# A helical minibinder against a bacterial transcriptional regulatory protein

Our starting design was a minibinder that laid two helices against a bacterial transcriptional regulatory protein.

The target: MRGTSLSDIARDAGVQRGSLYNAFGSKEALFLQAYERYAGDYLLALQKALGAGSLRKRLTAFFDLTIVNFRSGSPPRGCPTTRGLMELGAVEGEGLDEDARQAFANLISRITALVQDTLSAGAKRGEFNGNPAVAALHIITVTRGLAVLERAFGDDAQLRKIASHTIDLVLGKAGG

The starting binder: PTFLDYLLEALDEAFEAAGDDDDDDEAAFELYERFLASFAKDFGFEIDDDEIEERLERRLRRR

The predicted pose of the binder on its target:
């Protein structure tokens, strides 16, 4: 894990208690505990957003929640998952660095599965004629780009235009 | 809730697991700030000092 260790932080603060060391474990372990709770709650919210209405309404709610998530907080805005994956990269690792990379990748995979399931259900209802797996990957790829653009420009209207355009392309009826 | 809220909750739970040391609130605040600054550096979020202090104070007084 990059950055300062728990031992370094405690030494700099003058903390000498062994119970504090034991309770905190490592900075990386505390991060993973917080991240798993964040990821779990976020997945539940995305599932709820995808749970009702026409396929277009479901995808619109999904992108809205996604954009709200990237813009929440003061500061920074963006996505901790996308940021974490970019910082850790594809570098083979051991221990908590590898655990963090796997947690980030797992969240992306689980969101992709939710979107794919939603598209498959829409296909059964005649609302979608594409390949659900490929379309889900397309949508998830766009969401990673939205996270980067939010960090770069902070332009809510731009993100929402991209989301709307993406939905039109996926559903095959962008007015053309 | 933001990801920062989840980090603060994890830190609060770690302090509770370490035992009760209510006489050292300043040391606890400093340790929280150092941990959050370290997380912000590693993961690239910026933290408003006033907002962090308010959130930490609220969480510590909740116990």
């Amino acid at each position: 894990m990059r950055g300062t260790s728990l031992s370094d932080i405690a030494r700099d603060a003058g903390v000498q208690r062994g119970s504090l060391y034991n309770a905190f474990g490592s900075k990386e372990a505390l991060f993973l505990q917080a991240y798993e709770r964040y990821a779990g709650d976020y997945l539940l919210a995305l599932q709820k957003a995808l749970g009702a209405g026409s396929l277009r309404k479901r995808l619109t709610a999904f992108f809205d929640l996604t954009i709200v998530n990237f813009r929440s907080g003061s500061p920074p805005r963006g996505c901790p998952t996308t940021r974490g994956l970019m910082e850790l990269g594809a570098v083979e690792g051991e221990g908590l660095d590898e655990d963090a990379r796997q947690a980030f990748a797992n969240l992306i995979s689980r969101i992709t599965a939710l979107v794919q399931d939603t598209l498959s259900a829409g296909a059964k209802r005649g609302e979608f004629n594409g390949n659900p797996a490929v379309a889900a990957l397309h949508i998830i790829t766009v969401t990673r780009g939205l996270a980067v653009l939010e960090r770069a420009f902070g332009d809510d209207a731009q993100l929402r235009k991209i989301a709307s355009h993406t939905i039109d392309l996926v559903l095959g009826k962008a007015g053309g | 809730p933001t990801f920062l809220d989840y980090l603060l909750e994890a830190l609060d739970e770690a302090f509770e697991a370490a035992g009760d040391d209510d006489d050292d609130d300043e040391a606890a605040f400093e340790l929280y700030e150092r941990f959050l600054a370290s997380f912000a550096k590693d993961f690239g979020f910026e933290i408003d000092d006033d907002e962090i202090e308010e959130r930490l104070e609220r969480r510590l007084r909740r116990r």

Helix 1 set F3 among target F31, A34, Y35, Y38 and P80, and reached target R37 with its glutamates. Helix 2 ran past target I9, F24 and K27. All structures and binding effects here were computed, not measured, and may be mistaken.

## Helix 2 and target K27

The first mutant combined F39Y and D42E. Binder F39 had rested on target K27, and D42 had formed a salt bridge with it. Binding was predicted to be on par with the starting design. The tyrosine hydrogen-bonded to that lysine's backbone, while the glutamate kept the bridge but approached the like-charged target E28, so gain and cost may have cancelled.

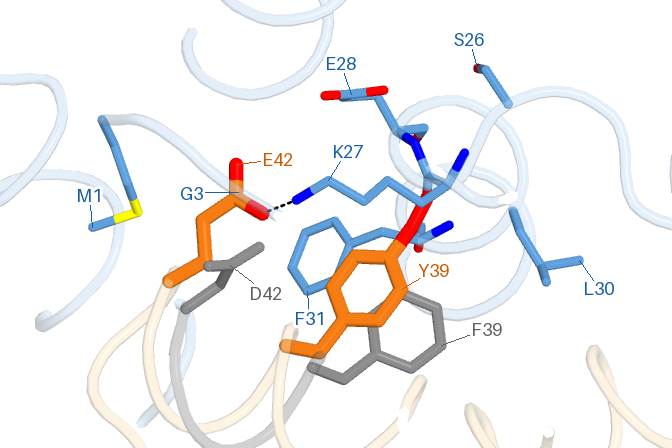
F39Y and D42E near target K27, E28 and F31, with old side chains gray, new ones orange and target residues blue. Each close-up shows one of several predicted models, with close polar atoms joined by dashes; only those that persist from model to model count as bonds in the text.

Next came Y32L, at a helix 2 tyrosine with no steady target contact. Binding was expected to decrease relative to the running best. No reliable pose emerged, and the contacts did not explain why.

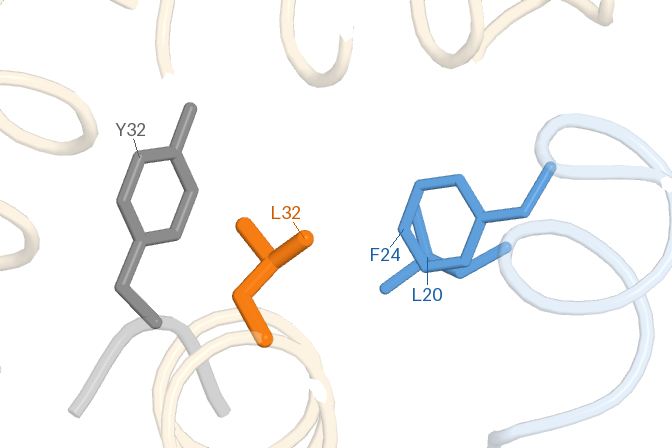
Y32L, with target L20 and F24.

## The helix 1 face and the loops

F3Y altered the ring nestled against target F31 and Y35, while S38D replaced a serine hydrogen-bonded to target K27. With both, the binder was expected to bind less tightly. The tyrosine bonded to the backbone of target F31 and the aspartate paired with the lysine. Perhaps burying these polar groups cost more than the bonds returned.

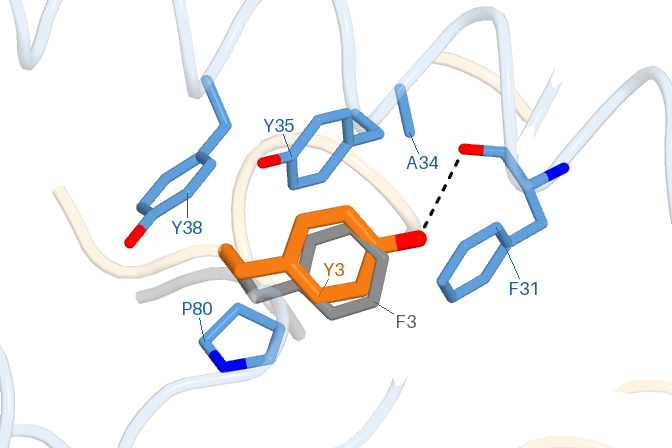
F3Y among target F31, A34, Y35, Y38 and P80.

A10V enlarged a helix 1 residue that had touched only target A34. Predicted binding was better than that of the running best, and we kept the change. Valine reached target L30, Q33 and R37 as well, probably filling space that alanine had left empty.

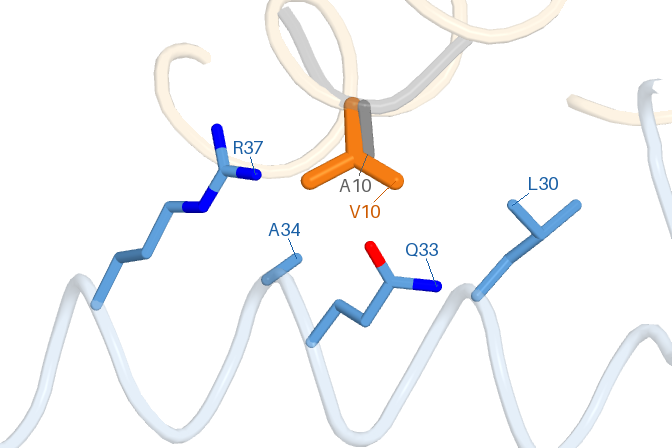
A10V against target L30, Q33, A34 and R37.

Then came E30W, G44K and F45L. On helix 2, E30 had leaned on target A13, while loop residues G44 and F45 had grazed target R83 and P76, respectively. For this mutant, binding was expected to decrease. The lysine gained a salt bridge to target E87, but the tryptophan and leucine hardly met the target, and binder F3 lost target P80. The lost packing may have outweighed the bridge.

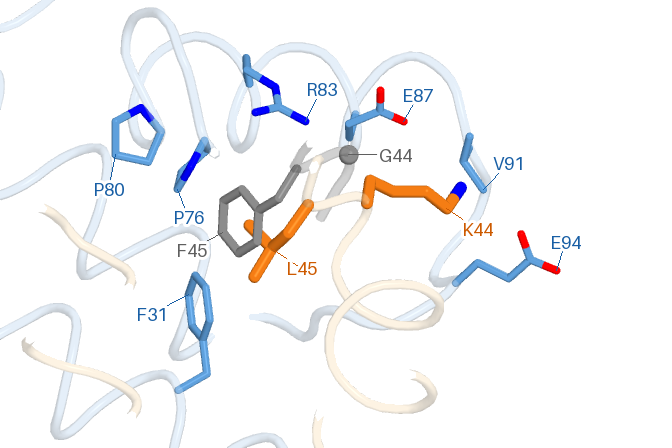
G44K and F45L near target P76, R83 and E87.

E9R reversed a helix 1 charge that had paired with target R37, and D20T changed a loop residue with no steady contact. With this pair, the binder was expected to bind more tightly, and both were carried forward. Neither new residue held a steady contact. Making a very acidic binder less negative might have helped, but the contacts offered no explanation.

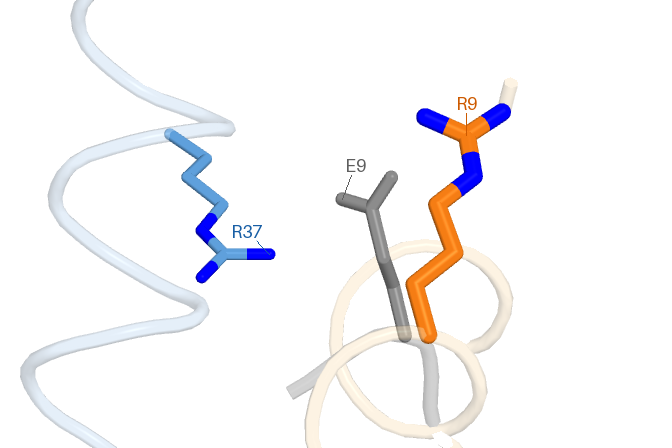
E9R, with target R37.

## Around target F24 and F31

Y32L returned on the running best, where binder Y32 now packed against target F24. Binding was predicted to be far worse. Leucine made no steady contact, and binder R34 lost its salt bridge to target D12. The smaller side chain apparently could not stand in for the ring.

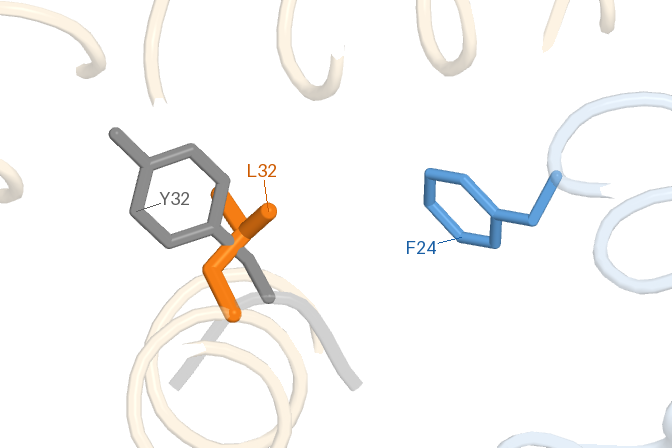
Y32L beside target F24.

The next mutant joined D25I and E26M, helix 2 positions without steady contacts, to F39Y, whose phenylalanine lay on target K27, L30 and F31. Binding was expected to increase, and all three stayed. The hydroxyl bonded to the backbone of target K27 and F31, and binder A28 settled onto target F24, though I25 and M26 made no lasting contact. Since F39Y had earlier appeared in a neutral pair, the hydroxyl could not simply take the credit.

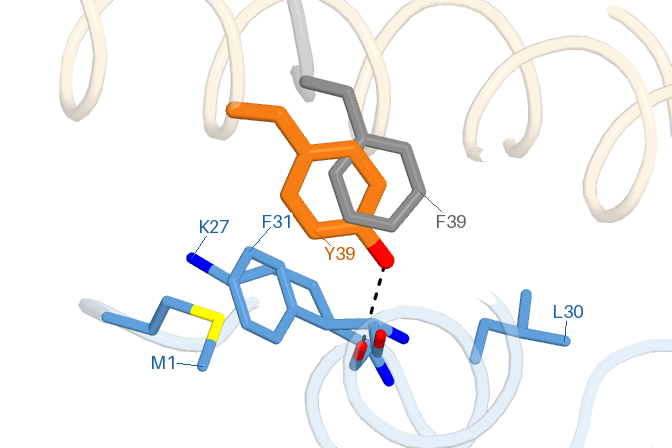
F39Y, with target K27, L30 and F31.

S38Y and F43Y followed on helix 2. The serine had hydrogen-bonded to target K27, and the phenylalanine had packed on target F31, P80 and R83. With these changes, the binder was expected to bind much less tightly. Binder Y38 bonded to the backbone of target T4 instead of the lysine, and Y43 lost target P80. Either enlargement could have spoiled a close fit.

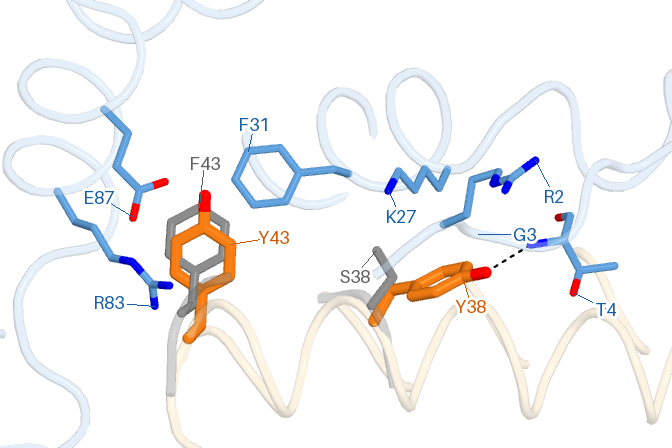
F43Y and S38Y near target T4, K27, F31 and R83.

A28Q replaced the alanine on target F24. Predicted binding was far worse than that of the running best. Glutamine found no steady partner, the pose shifted, and binder Y32 also lost target F24. The site seemed too tight for a long, polar side chain.

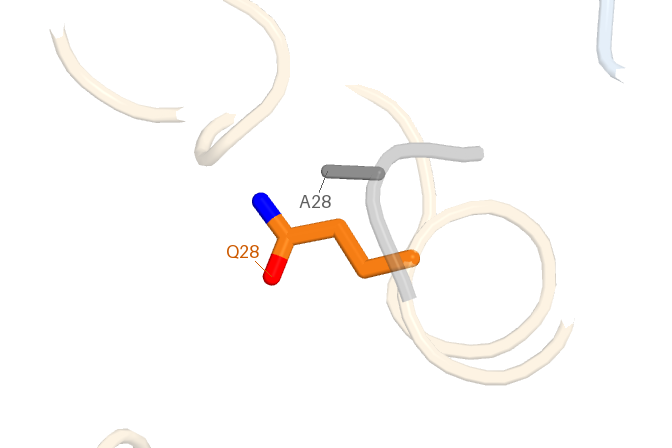
A28Q, with the old binder overlaid on the new pose and no target residue close enough to draw.

## The connecting loop and the start of helix 2

T20D restored the original aspartate where threonine had no steady target contact. Binding was expected to stay level, and we retained T20. Aspartate made no steady contact either, which suggested that E9R had supplied the earlier gain.

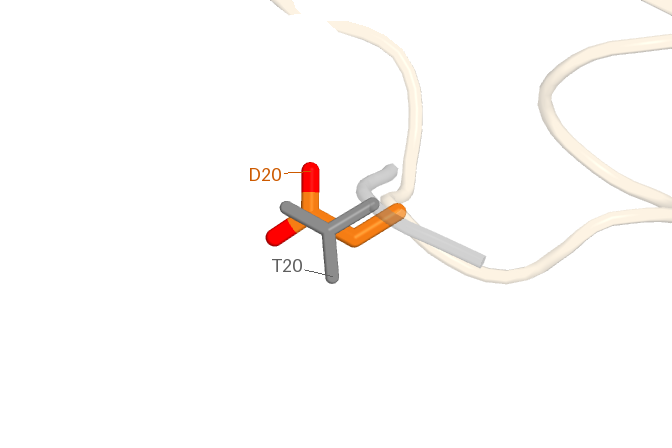
T20D, with no target residue close enough to draw.

F29Y added a hydroxyl to another residue without a steady target contact. With it, the binder was expected to bind far less tightly. The tyrosine gained no partner, while binder Y32 and F35 both lost target F24. Perhaps F29 had supported the helices from within the binder.

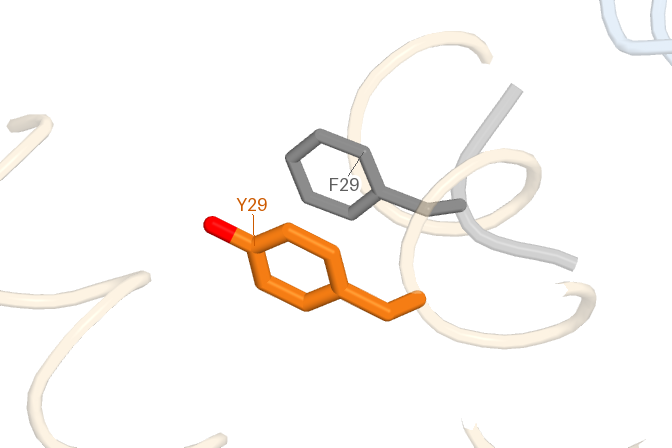
F29Y, with no target residue near enough to show.

## Across both helices

F3Q removed the ring lodged among target F31, Y35 and Y38, and E46A trimmed a loop residue that skimmed target S74 and P75. Binding was predicted to be far worse, and no dependable pose remained. Losing the aromatic packing was the likelier cause, though it was not tested alone.

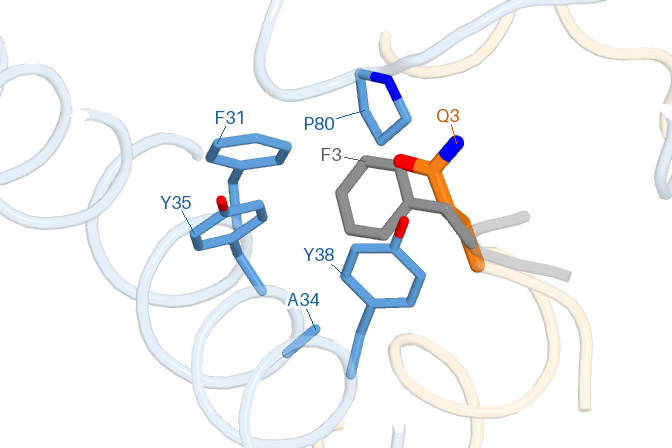
F3Q, with target F31, A34, Y35, Y38 and P80.

Next were T2G, Y32R and F35L. Binder T2 had touched target S72, Y32 had lain on target F24, and F35 had spanned target F24, S26, K27 and L30. For this mutant, binding was expected to fall sharply. The pose moved, glycine only brushed the target, arginine held no steady contact, and leucine met target L6, I9 and F24. Removing both rings plausibly unseated helix 2.

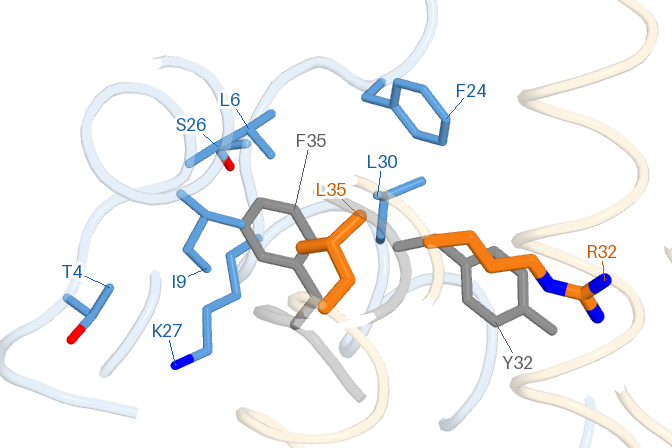
F35L and Y32R near target L6, I9, F24 and K27.

V10L, A14T and Y32W each added bulk. Binder V10 had packed on target L30, Q33, A34 and R37, and both A14 and Y32 on target F24. With these, the binder was expected to bind much less tightly. In a shifted pose, leucine lost target R37, threonine kept target F24, and tryptophan moved to target L30. Crowding was a reasonable guess, with no single change isolated.

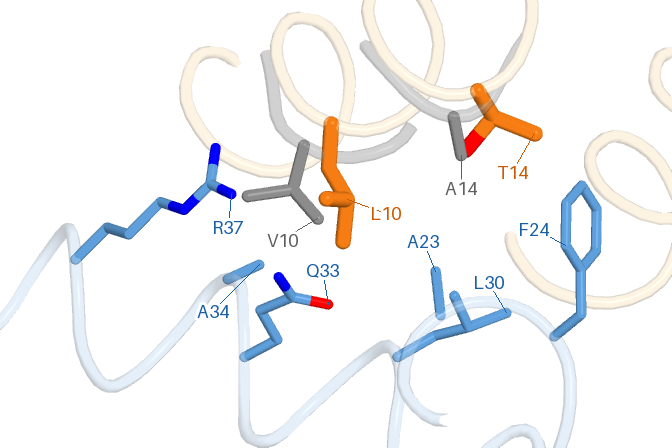
V10L and A14T near target F24, L30, A34 and R37, with the old binder overlaid on the new pose.

D42E then appeared alone, at an aspartate now linked to target R83 by a backbone hydrogen bond. Predicted binding was on par with the running best, and we kept D42. Glutamate preserved the bond and touched target L88, so the extra length seemed to matter little.

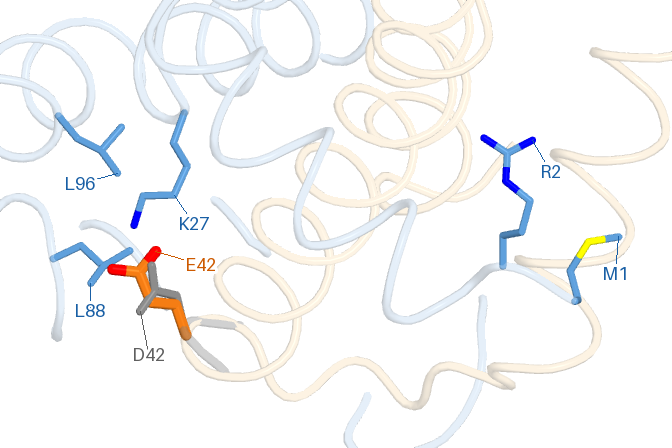
D42E near target K27, L88 and L96.

L31E, Y32L and L36A came together on helix 2. Binder L31 had packed on target L6, I9 and F24, Y32 had touched target F24, and L36 had no steady contact. Binding was expected to drop steeply, and no credible pose was found. A charge in an oily patch was probably costly, but Y32L alone had already been damaging.

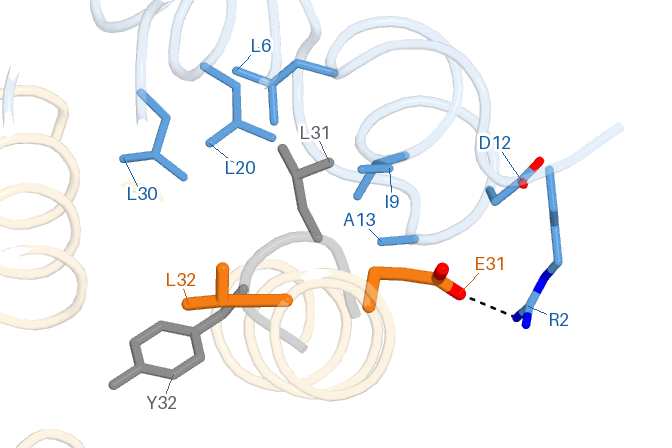
L31E and Y32L near target L6, I9, L20 and L30.

## The whole interface

The best design carried E9R, A10V, D20T, D25I, E26M and F39Y. It had a confidently modelled interface and was predicted to bind far better than the start.

Its sequence: PTFLDYLLRVLDEAFEAAGTDDDDIMAAFELYERFLASYAKDFGFEIDDDEIEERLERRLRRR

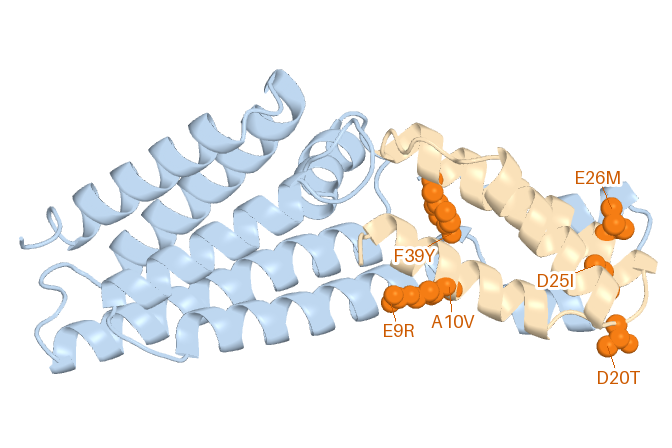
The final complex, with the target pale blue, the binder pale orange and changed side chains as orange spheres.

What did this target want? On helix 1, the predictions favored F3 among the target's aromatic rings and valine at position 10 over target A34, with Y6 bonded to target D41 and E13 paired with target R37. Arginine appeared to suit position 9.

Around target F24, they favored small A14 and A28, nonpolar L31, and aromatic Y32 and F35, with F29 preserved nearby. Further along, the favored set was S38 bonded to target K27, Y39 reaching the target backbone, and F43 against target F31 and P80. Positions 20 and 42 tolerated the alternatives tried.

The predictions argued against replacing Y32, adding bulk at close-packed sites, and putting polar groups into nonpolar packing. An extra salt bridge or hydrogen bond was no guarantee of better predicted binding.